The binder covers a largely nonpolar face of β-strands, edged by charged side chains and a helix, on a HAMP domain-containing histidine kinase from Bacteroidota. It is a 64-residue minibinder that lays two helices across this surface. All structures and binding effects here are computed, and would need testing in the laboratory.

Target sequence: MQIQQITSTLFPPKNPTLHTIVNELIHDAAALAVHNRNFVINNIPADLRIEANGTIVTSVLSKLFNTVFRHTQNSGILISAKVYGMVVLVQVKSNGQISPALPEDLGHASQKARTTGGVVEVVHYENKEASVAYCFLNVAAVA

Starting binder: MSKKKKKKKKEKIKLAEAFITIFIAYLKIRKKKKKSKKDKKKKKKLYKQMSRILKRFVKVLDED

Predicted complex (target, then binder):
């Protein structure tokens, strides 16, 4: 039994970590990723907690990951995050075969991000490389 | 920290602060029950500004 699990039992975290949320989302989309021969790396910092509405952040990330995994084949997909004060920037980078429909199909994730106070954008797009970003304010009072 | 690293750190902070400012203005319009034609036009403009800042932010981060 790991010391980390024992500590969590005695002092349960108040808010989920982004790393945990992303792991669950990768697990939920595992069949899609395997079908397209993608492997997914969760490189989110382990100690980054979501103070914003976790349901909303999870919903945006779910649509984002499913869109990227569906439009990417034979790829390594790297999921990472950077934090600057209240701003959290999540990046999804892929380096395989990428469907030309990817930018347009991100519209659902972008629309959901707008309702929750976030932005989803294709930052870099080529046939063999894509970078998609989701930026949001990590504060509880954002509607 | 080198002079180049200090300049990039300041740019990242400036981009994050700009994003927050524009984001808050966008949310104020989005939360309105009734939106004028002027409100809808401003909301679209603010969203484009947020998108531009996000793209620059990622480019600066990728240069590290």

Substitutions are always in the binder, and the residues they contact are the target's. Each variant is made from the best design so far, initially the starting binder, and compared with it. Only improvements are carried forward.

Variant 1 combines A16F, L54N and F57K. A16 grazes target Y84 and V87, L54 rests on V119, E121, A133 and C135, and F57 meets Y84. Claim: predicted binding stays about equal. True or false?

Result: False; the variant is predicted to bind worse. It cannot be placed reliably on the target. Making two nonpolar contact residues polar may be responsible, though crowding at position 16 could contribute.

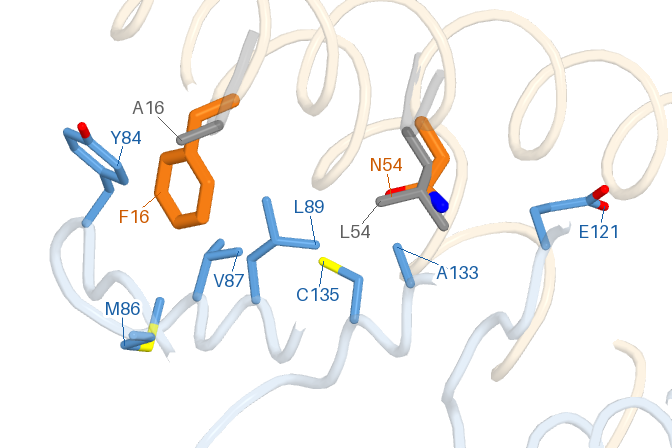
L54N and A16F overlaid on the earlier pose near target Y84, V87 and C135, with old side chains gray, new ones orange and target residues blue. These views use one predicted model apiece and draw its polar contacts as dashes; a bond that most other predictions lack is treated as absent in the text.

Variant 2 carries S51M, replacing a serine that hydrogen-bonds to target E121. Is predicted binding preserved?

Result: No, it is reduced in the model. No dependable bound arrangement emerges. Methionine cannot supply serine's hydrogen bond and may be too large here.

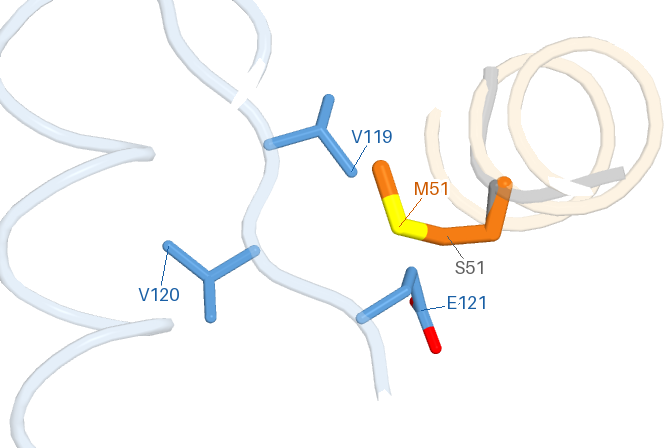
S51M overlaid on the earlier pose, beside target V119, V120 and E121.

Variant 3 combines K12R, I20S and L61V. K12 touches target Y84, I20 lies against M86, V87 and L137, and L61 meets K82, Y84 and L89. Do these substitutions give better predicted affinity?

Result: Yes, better affinity is predicted, and all three are kept. R12 and V61 retain the old partners, while S20 only brushes its neighbours. Binder D62 gains a hydrogen bond to target Y125, and binder Y47 loses one to S110. These contacts do not clearly explain the gain.

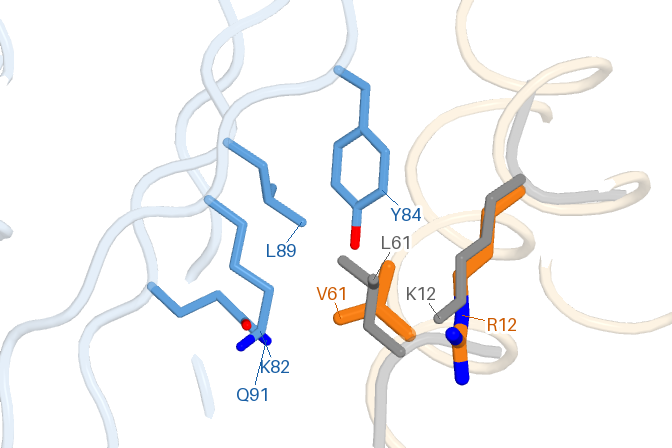
L61V and K12R with target K82, Y84 and L89.

Variant 4 carries I24R, where isoleucine just reaches target L137. True or false: this strengthens predicted binding.

Result: False; computed binding is essentially unchanged, so I24 stays. Arginine settles against L137, and binder Y47 regains its hydrogen bond to S110. Extra contact need not bring a benefit.

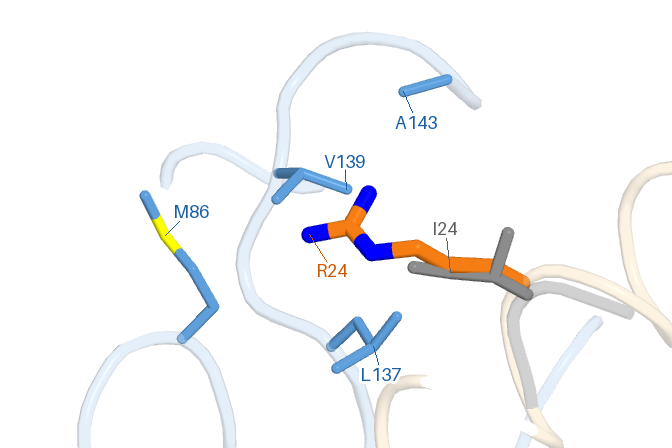
I24R near target M86, L137 and V139.

Variant 5 combines F19W, S51G and L54H. F19 covers target V87, V119 and C135, S51 hydrogen-bonds to E121, and L54 contacts V119, E121, A133 and C135. Claim: modelled binding roughly matches that of the best design so far. True or false?

Result: False; predicted binding is far worse. The binder's placement is uncertain. Glycine can destabilize a helix and histidine brings polarity to a nonpolar patch, but the three effects cannot be separated.

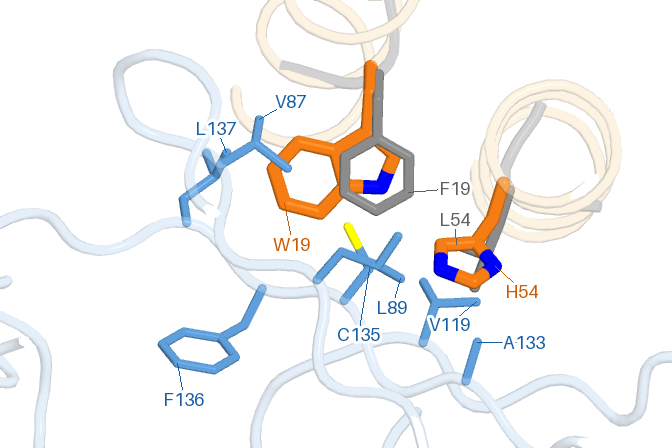
L54H and F19W overlaid on the earlier pose, near target V87, V119 and C135.

Variant 6 carries L54Q alone, replacing the leucine over target V119, E121, A133 and C135. Is binding preserved in the model?

Result: No, predicted binding is greatly reduced. No reliable complex emerges. Leucine probably shields this mostly nonpolar patch from water, whereas glutamine would bury an amide with few hydrogen-bond partners.

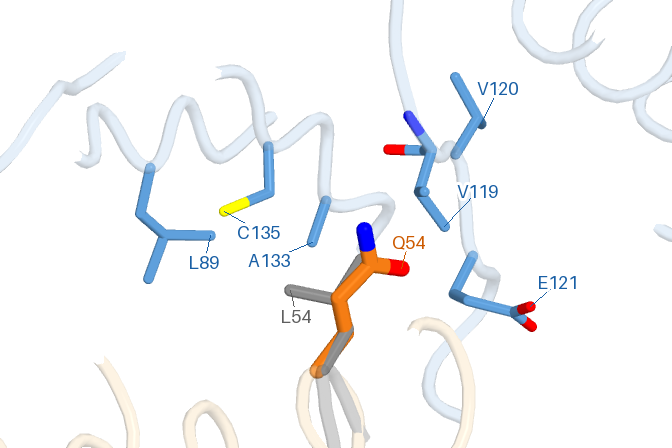
L54Q overlaid on the earlier pose, with target V119, E121, A133 and C135.

Variant 7 carries V58Y, where valine sits against target L89 and V123. Does it give better predicted affinity?

Result: No, poorer affinity is predicted. The binder sits differently, with Y58 against target M86. The aromatic ring may be too large for the space that valine fills.

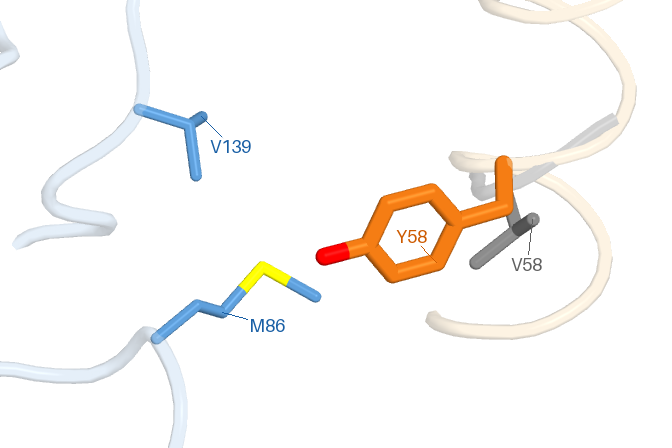
V58Y near target M86 and V139, with the old binder overlaid on the new pose.

Variant 8 combines F19Y, I24L and Y26F. F19 contacts target V87, V119 and C135, I24 grazes L137, and Y26 hydrogen-bonds to the R114 backbone. True or false: these substitutions strengthen modelled binding.

Result: False; predicted binding weakens. Y19 adds hydrogen bonds to the backbone of target G117 and C135, L24 meets L137, and F26 touches G117. The bond to R114 disappears, as does that from binder D62 to Y125. Those losses, or the cost of burying a hydroxyl at position 19, may outweigh the additions.

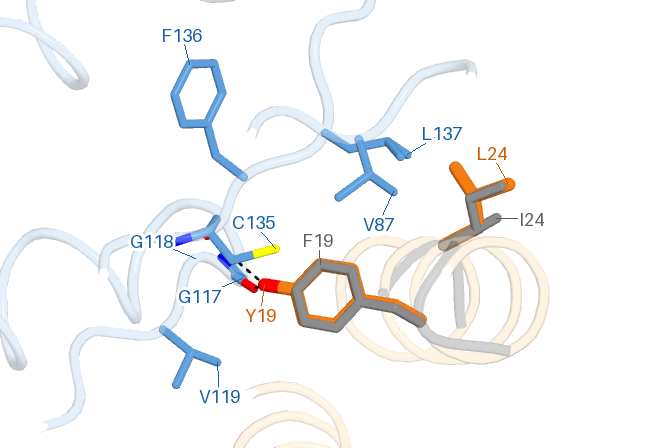
F19Y and I24L with target G117, C135 and L137.

Variant 9 carries K44E, at a lysine with no lasting target contact. Claim: predicted binding stays about equal. True or false?

Result: True, about equal in the model, so K44 stays. E44 forms a salt bridge with target R114, while binder D62 loses its bond to Y125. The changes may cancel, and exposed salt bridges often add little because water competes for both charges.

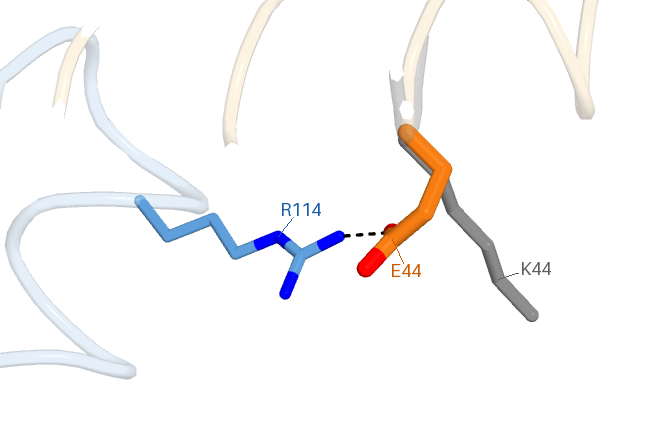
K44E beside target R114.

Variant 10 combines F19W, L27V and K55R. F19 lies on target V87, V119 and C135, L27 has no consistent partner, and K55 forms a salt bridge with E121. Is predicted binding preserved?

Result: Preserved and improved in the model, so all three carry forward. W19 extends the old contacts to target F136, and V27 brushes T116 and G117. R55 keeps the salt bridge and adds a hydrogen bond to the V122 backbone, while binder Y26 now meets G117. The broader ring and arginine's extra hydrogen-bond donors could both help.

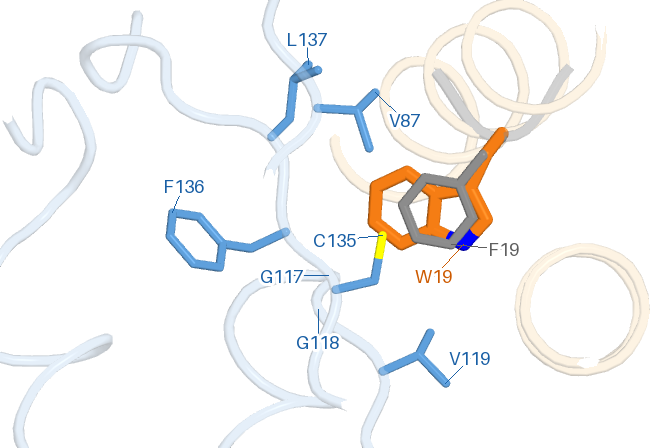
F19W with target V87, V119, C135 and F136.

Variant 11 carries D62N. The aspartate hydrogen-bonds to target Q91 and Y125 and forms a salt bridge with K93. Does asparagine give better computed affinity?

Result: No, predicted affinity is about equal, and D62 stays. N62 hydrogen-bonds to Q91 and K93, suggesting that a neutral polar group can stand in for the charge.

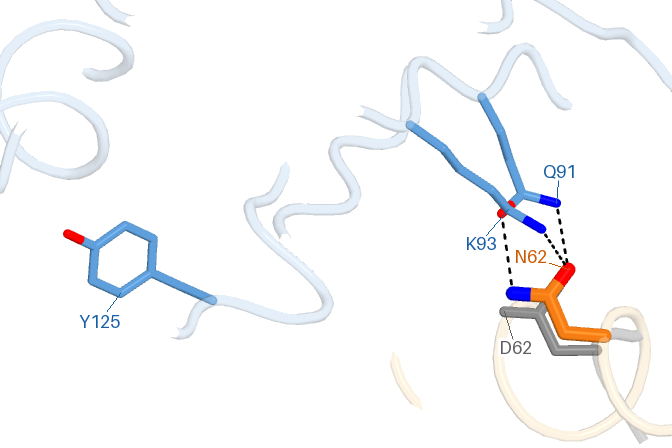
D62N with target Q91, K93 and Y125.

Variant 12 combines S51R, F57W and D62W. S51 bonds to target E121, F57 leans on Y84 and L89, and D62 engages Q91, K93 and Y125. True or false: these substitutions strengthen predicted binding.

Result: False; modelled binding is far weaker. No trustworthy placement is found. All three side chains grow, so crowding along the second helix is plausible, as is the loss of polar contacts.

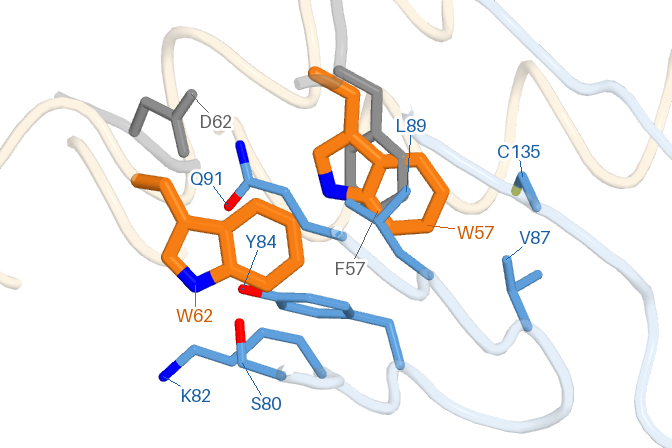
D62W and F57W near target K82, Y84, L89 and Q91.

Variant 13 combines A16V, K31R and L54N. A16 touches target Y84 and V87, K31 hydrogen-bonds to the V142 backbone, and L54 covers V119, E121 and C135. Claim: computed binding remains about the same. True or false?

Result: False; the variant is predicted to bind far worse. The binder relocates, putting V16 on target F39 and I41, N54 by S75 and N95, and R31 near the like-charged K82. Losing L54 is the likeliest cause, given L54Q, although it is not isolated here.

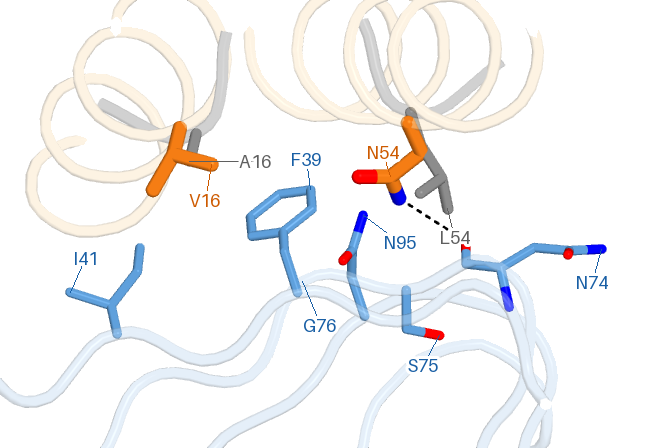
L54N and A16V near target F39, I41, S75 and N95, with the old binder overlaid on the new pose.

Variant 14 carries F23M, where phenylalanine lies against target T116, G117 and L137. Is predicted binding preserved?

Result: Yes, and it is predicted to improve, so M23 is kept. Methionine contacts G117, G118 and L137. Binder R30 and K31 gain hydrogen bonds to the backbone of target V142 and A141, respectively, though binder Y26 and M50 lose packing contacts. A flexible chain may follow this glycine-lined surface better than a rigid ring.

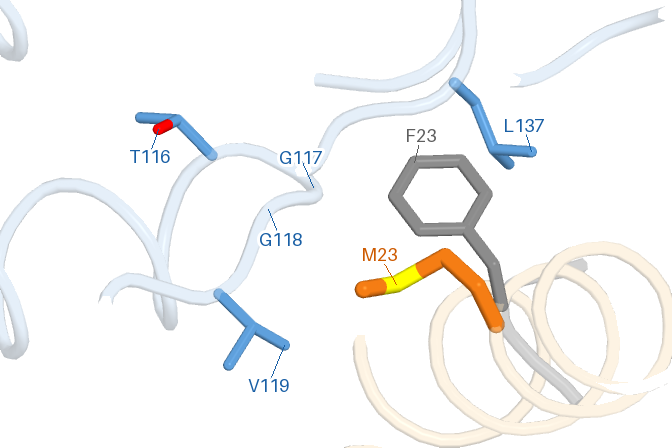
F23M with target G117, G118 and L137.

Variant 15 combines W19F, I22T and R30Y. W19 spans target V87, V119, C135, F136 and L137, I22 has no regular contact, and R30 hydrogen-bonds to the backbone of T115, V142 and A143. Does this set give better modelled affinity?

Result: No, far poorer affinity is predicted. F19 no longer reaches F136 or L137, Y30 holds only T115, and T22 still lacks a partner. Reduced nonpolar coverage and lost backbone bonds may both contribute.

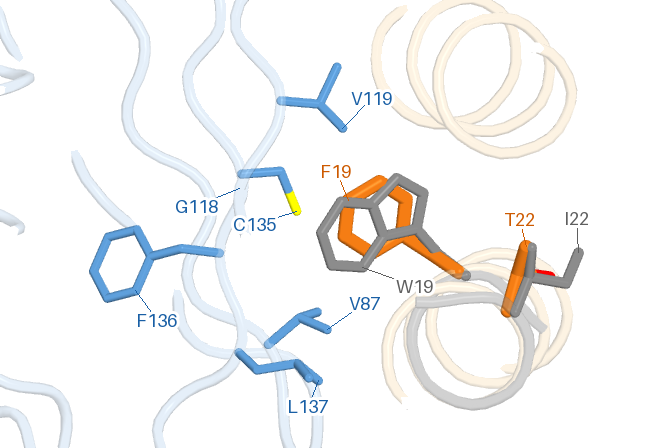
W19F and I22T with target V87, C135, F136 and L137.

Variant 16 carries Y47W, where tyrosine rests against target R114 and V119. True or false: this strengthens computed binding.

Result: False; predicted binding gets weaker. Tryptophan touches the same residues, so the contacts leave the decline unexplained.

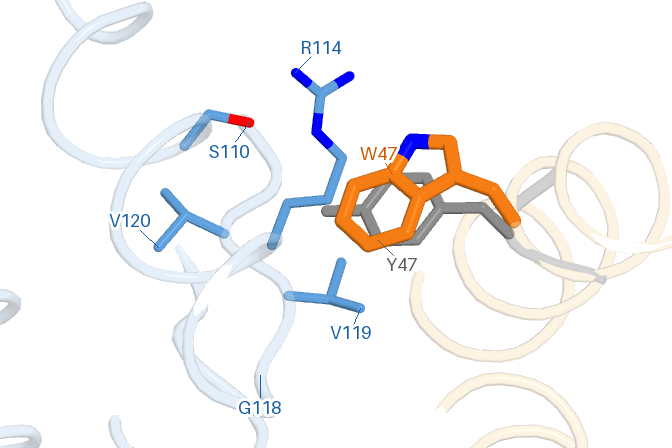
Y47W near target S110, R114 and V119.

Variant 17 combines Y26N, K31L and D62L. Y26 and K31 hydrogen-bond to the target backbone at R114 and A141, respectively, and D62 pairs with Q91 and K93. Claim: predicted binding is about equal to that of the best design so far. True or false?

Result: False; it is far worse in the model. The binder shifts, with N26 grazing target V142, L31 lacking a partner, and L62 lying on L89, Q91 and V123. The lost polar contacts may have helped align the helices.

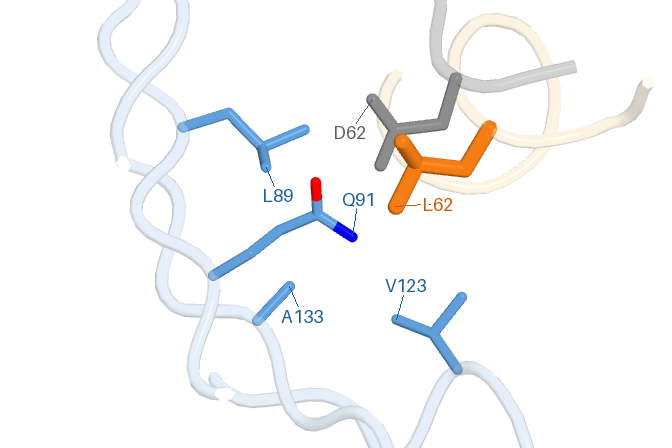
D62L near target L89, Q91 and V123, with the old binder overlaid on the new pose.

Variant 18 carries R12E, replacing an arginine that lies against target Y84. Is modelled binding preserved?

Result: Predicted binding is preserved and improved, and E12 is kept. Glutamate still touches Y84 and adds a hydrogen bond to it. Binder R30 gains contact with target T116, while binder V61 leaves Y84. A carboxylate is a good acceptor for tyrosine's hydroxyl, which may explain the gain.

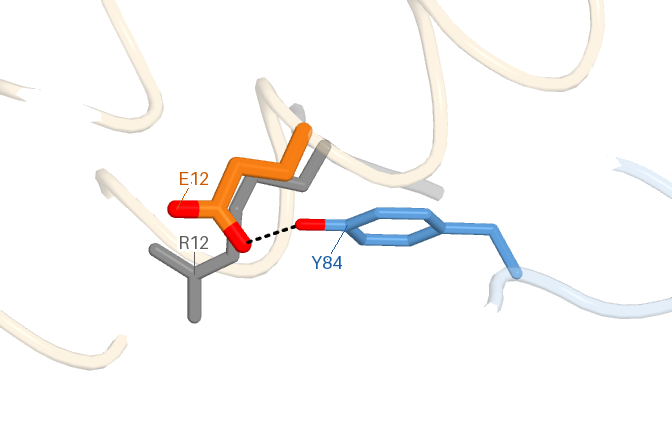
R12E beside target Y84.

Variant 19 carries K31R, where lysine hydrogen-bonds to the backbone of target A141. Does it give better predicted affinity?

Result: No, computed affinity is about equal, so K31 stays. Arginine makes the same bond, while binder R30 loses its bond to V142. Either long, positive side chain seems adequate.

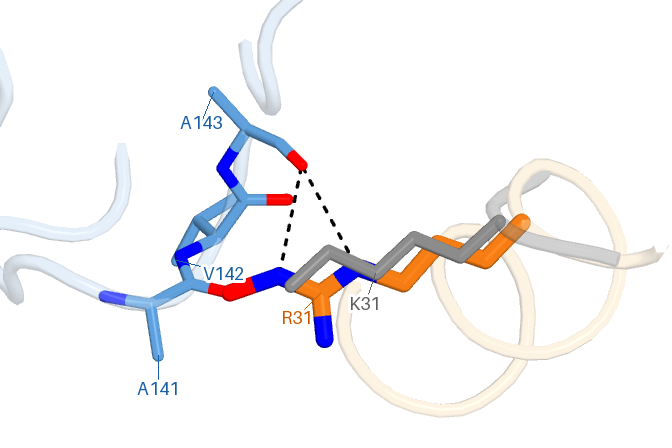
K31R with target A141, V142 and A143.

The best design overall is variant 18, predicted to bind far better than the starting binder, with a confidently modelled interface. Relative to the start, it carries K12E, F19W, I20S, F23M, L27V, K55R and L61V.

Final binder: MSKKKKKKKKEEIKLAEAWSTIMIAYVKIRKKKKKSKKDKKKKKKLYKQMSRILRRFVKVVDED

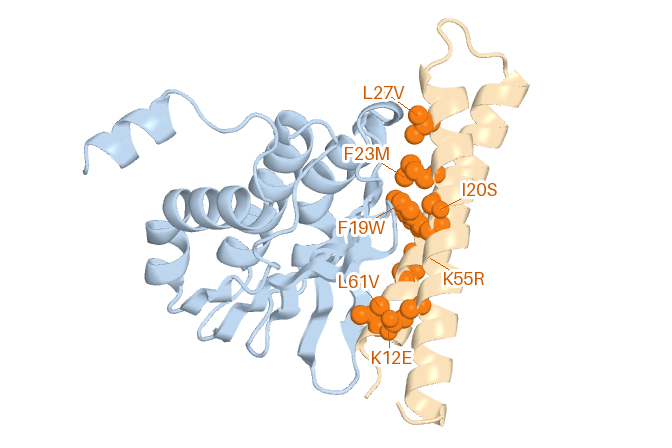
The final complex, with the target pale blue, the binder pale orange and side chains that differ from the start as orange spheres.

The predictions favor a nonpolar centre over target V87, L89, V119, C135 and L137. On the binder, that means leucine at 54, compact valine at 58 and flexible methionine at 23. Tryptophan at 19 covers much of this patch and appears useful, although it is never changed alone. Tyrosine is preferred to tryptophan at 47.

Around this centre, the predictions favor well-placed polar groups: binder E12 for target Y84, binder S51 and R55 for target E121, and aspartate or asparagine at 62 for target Q91 and K93. Binder Y26, R30 and a lysine or arginine at 31 supply hydrogen bonds to the target backbone. The changes to avoid, by these predictions, are polar residues at 54, bulky ones at 51 or 58, and removing several of the surrounding hydrogen bonds at once.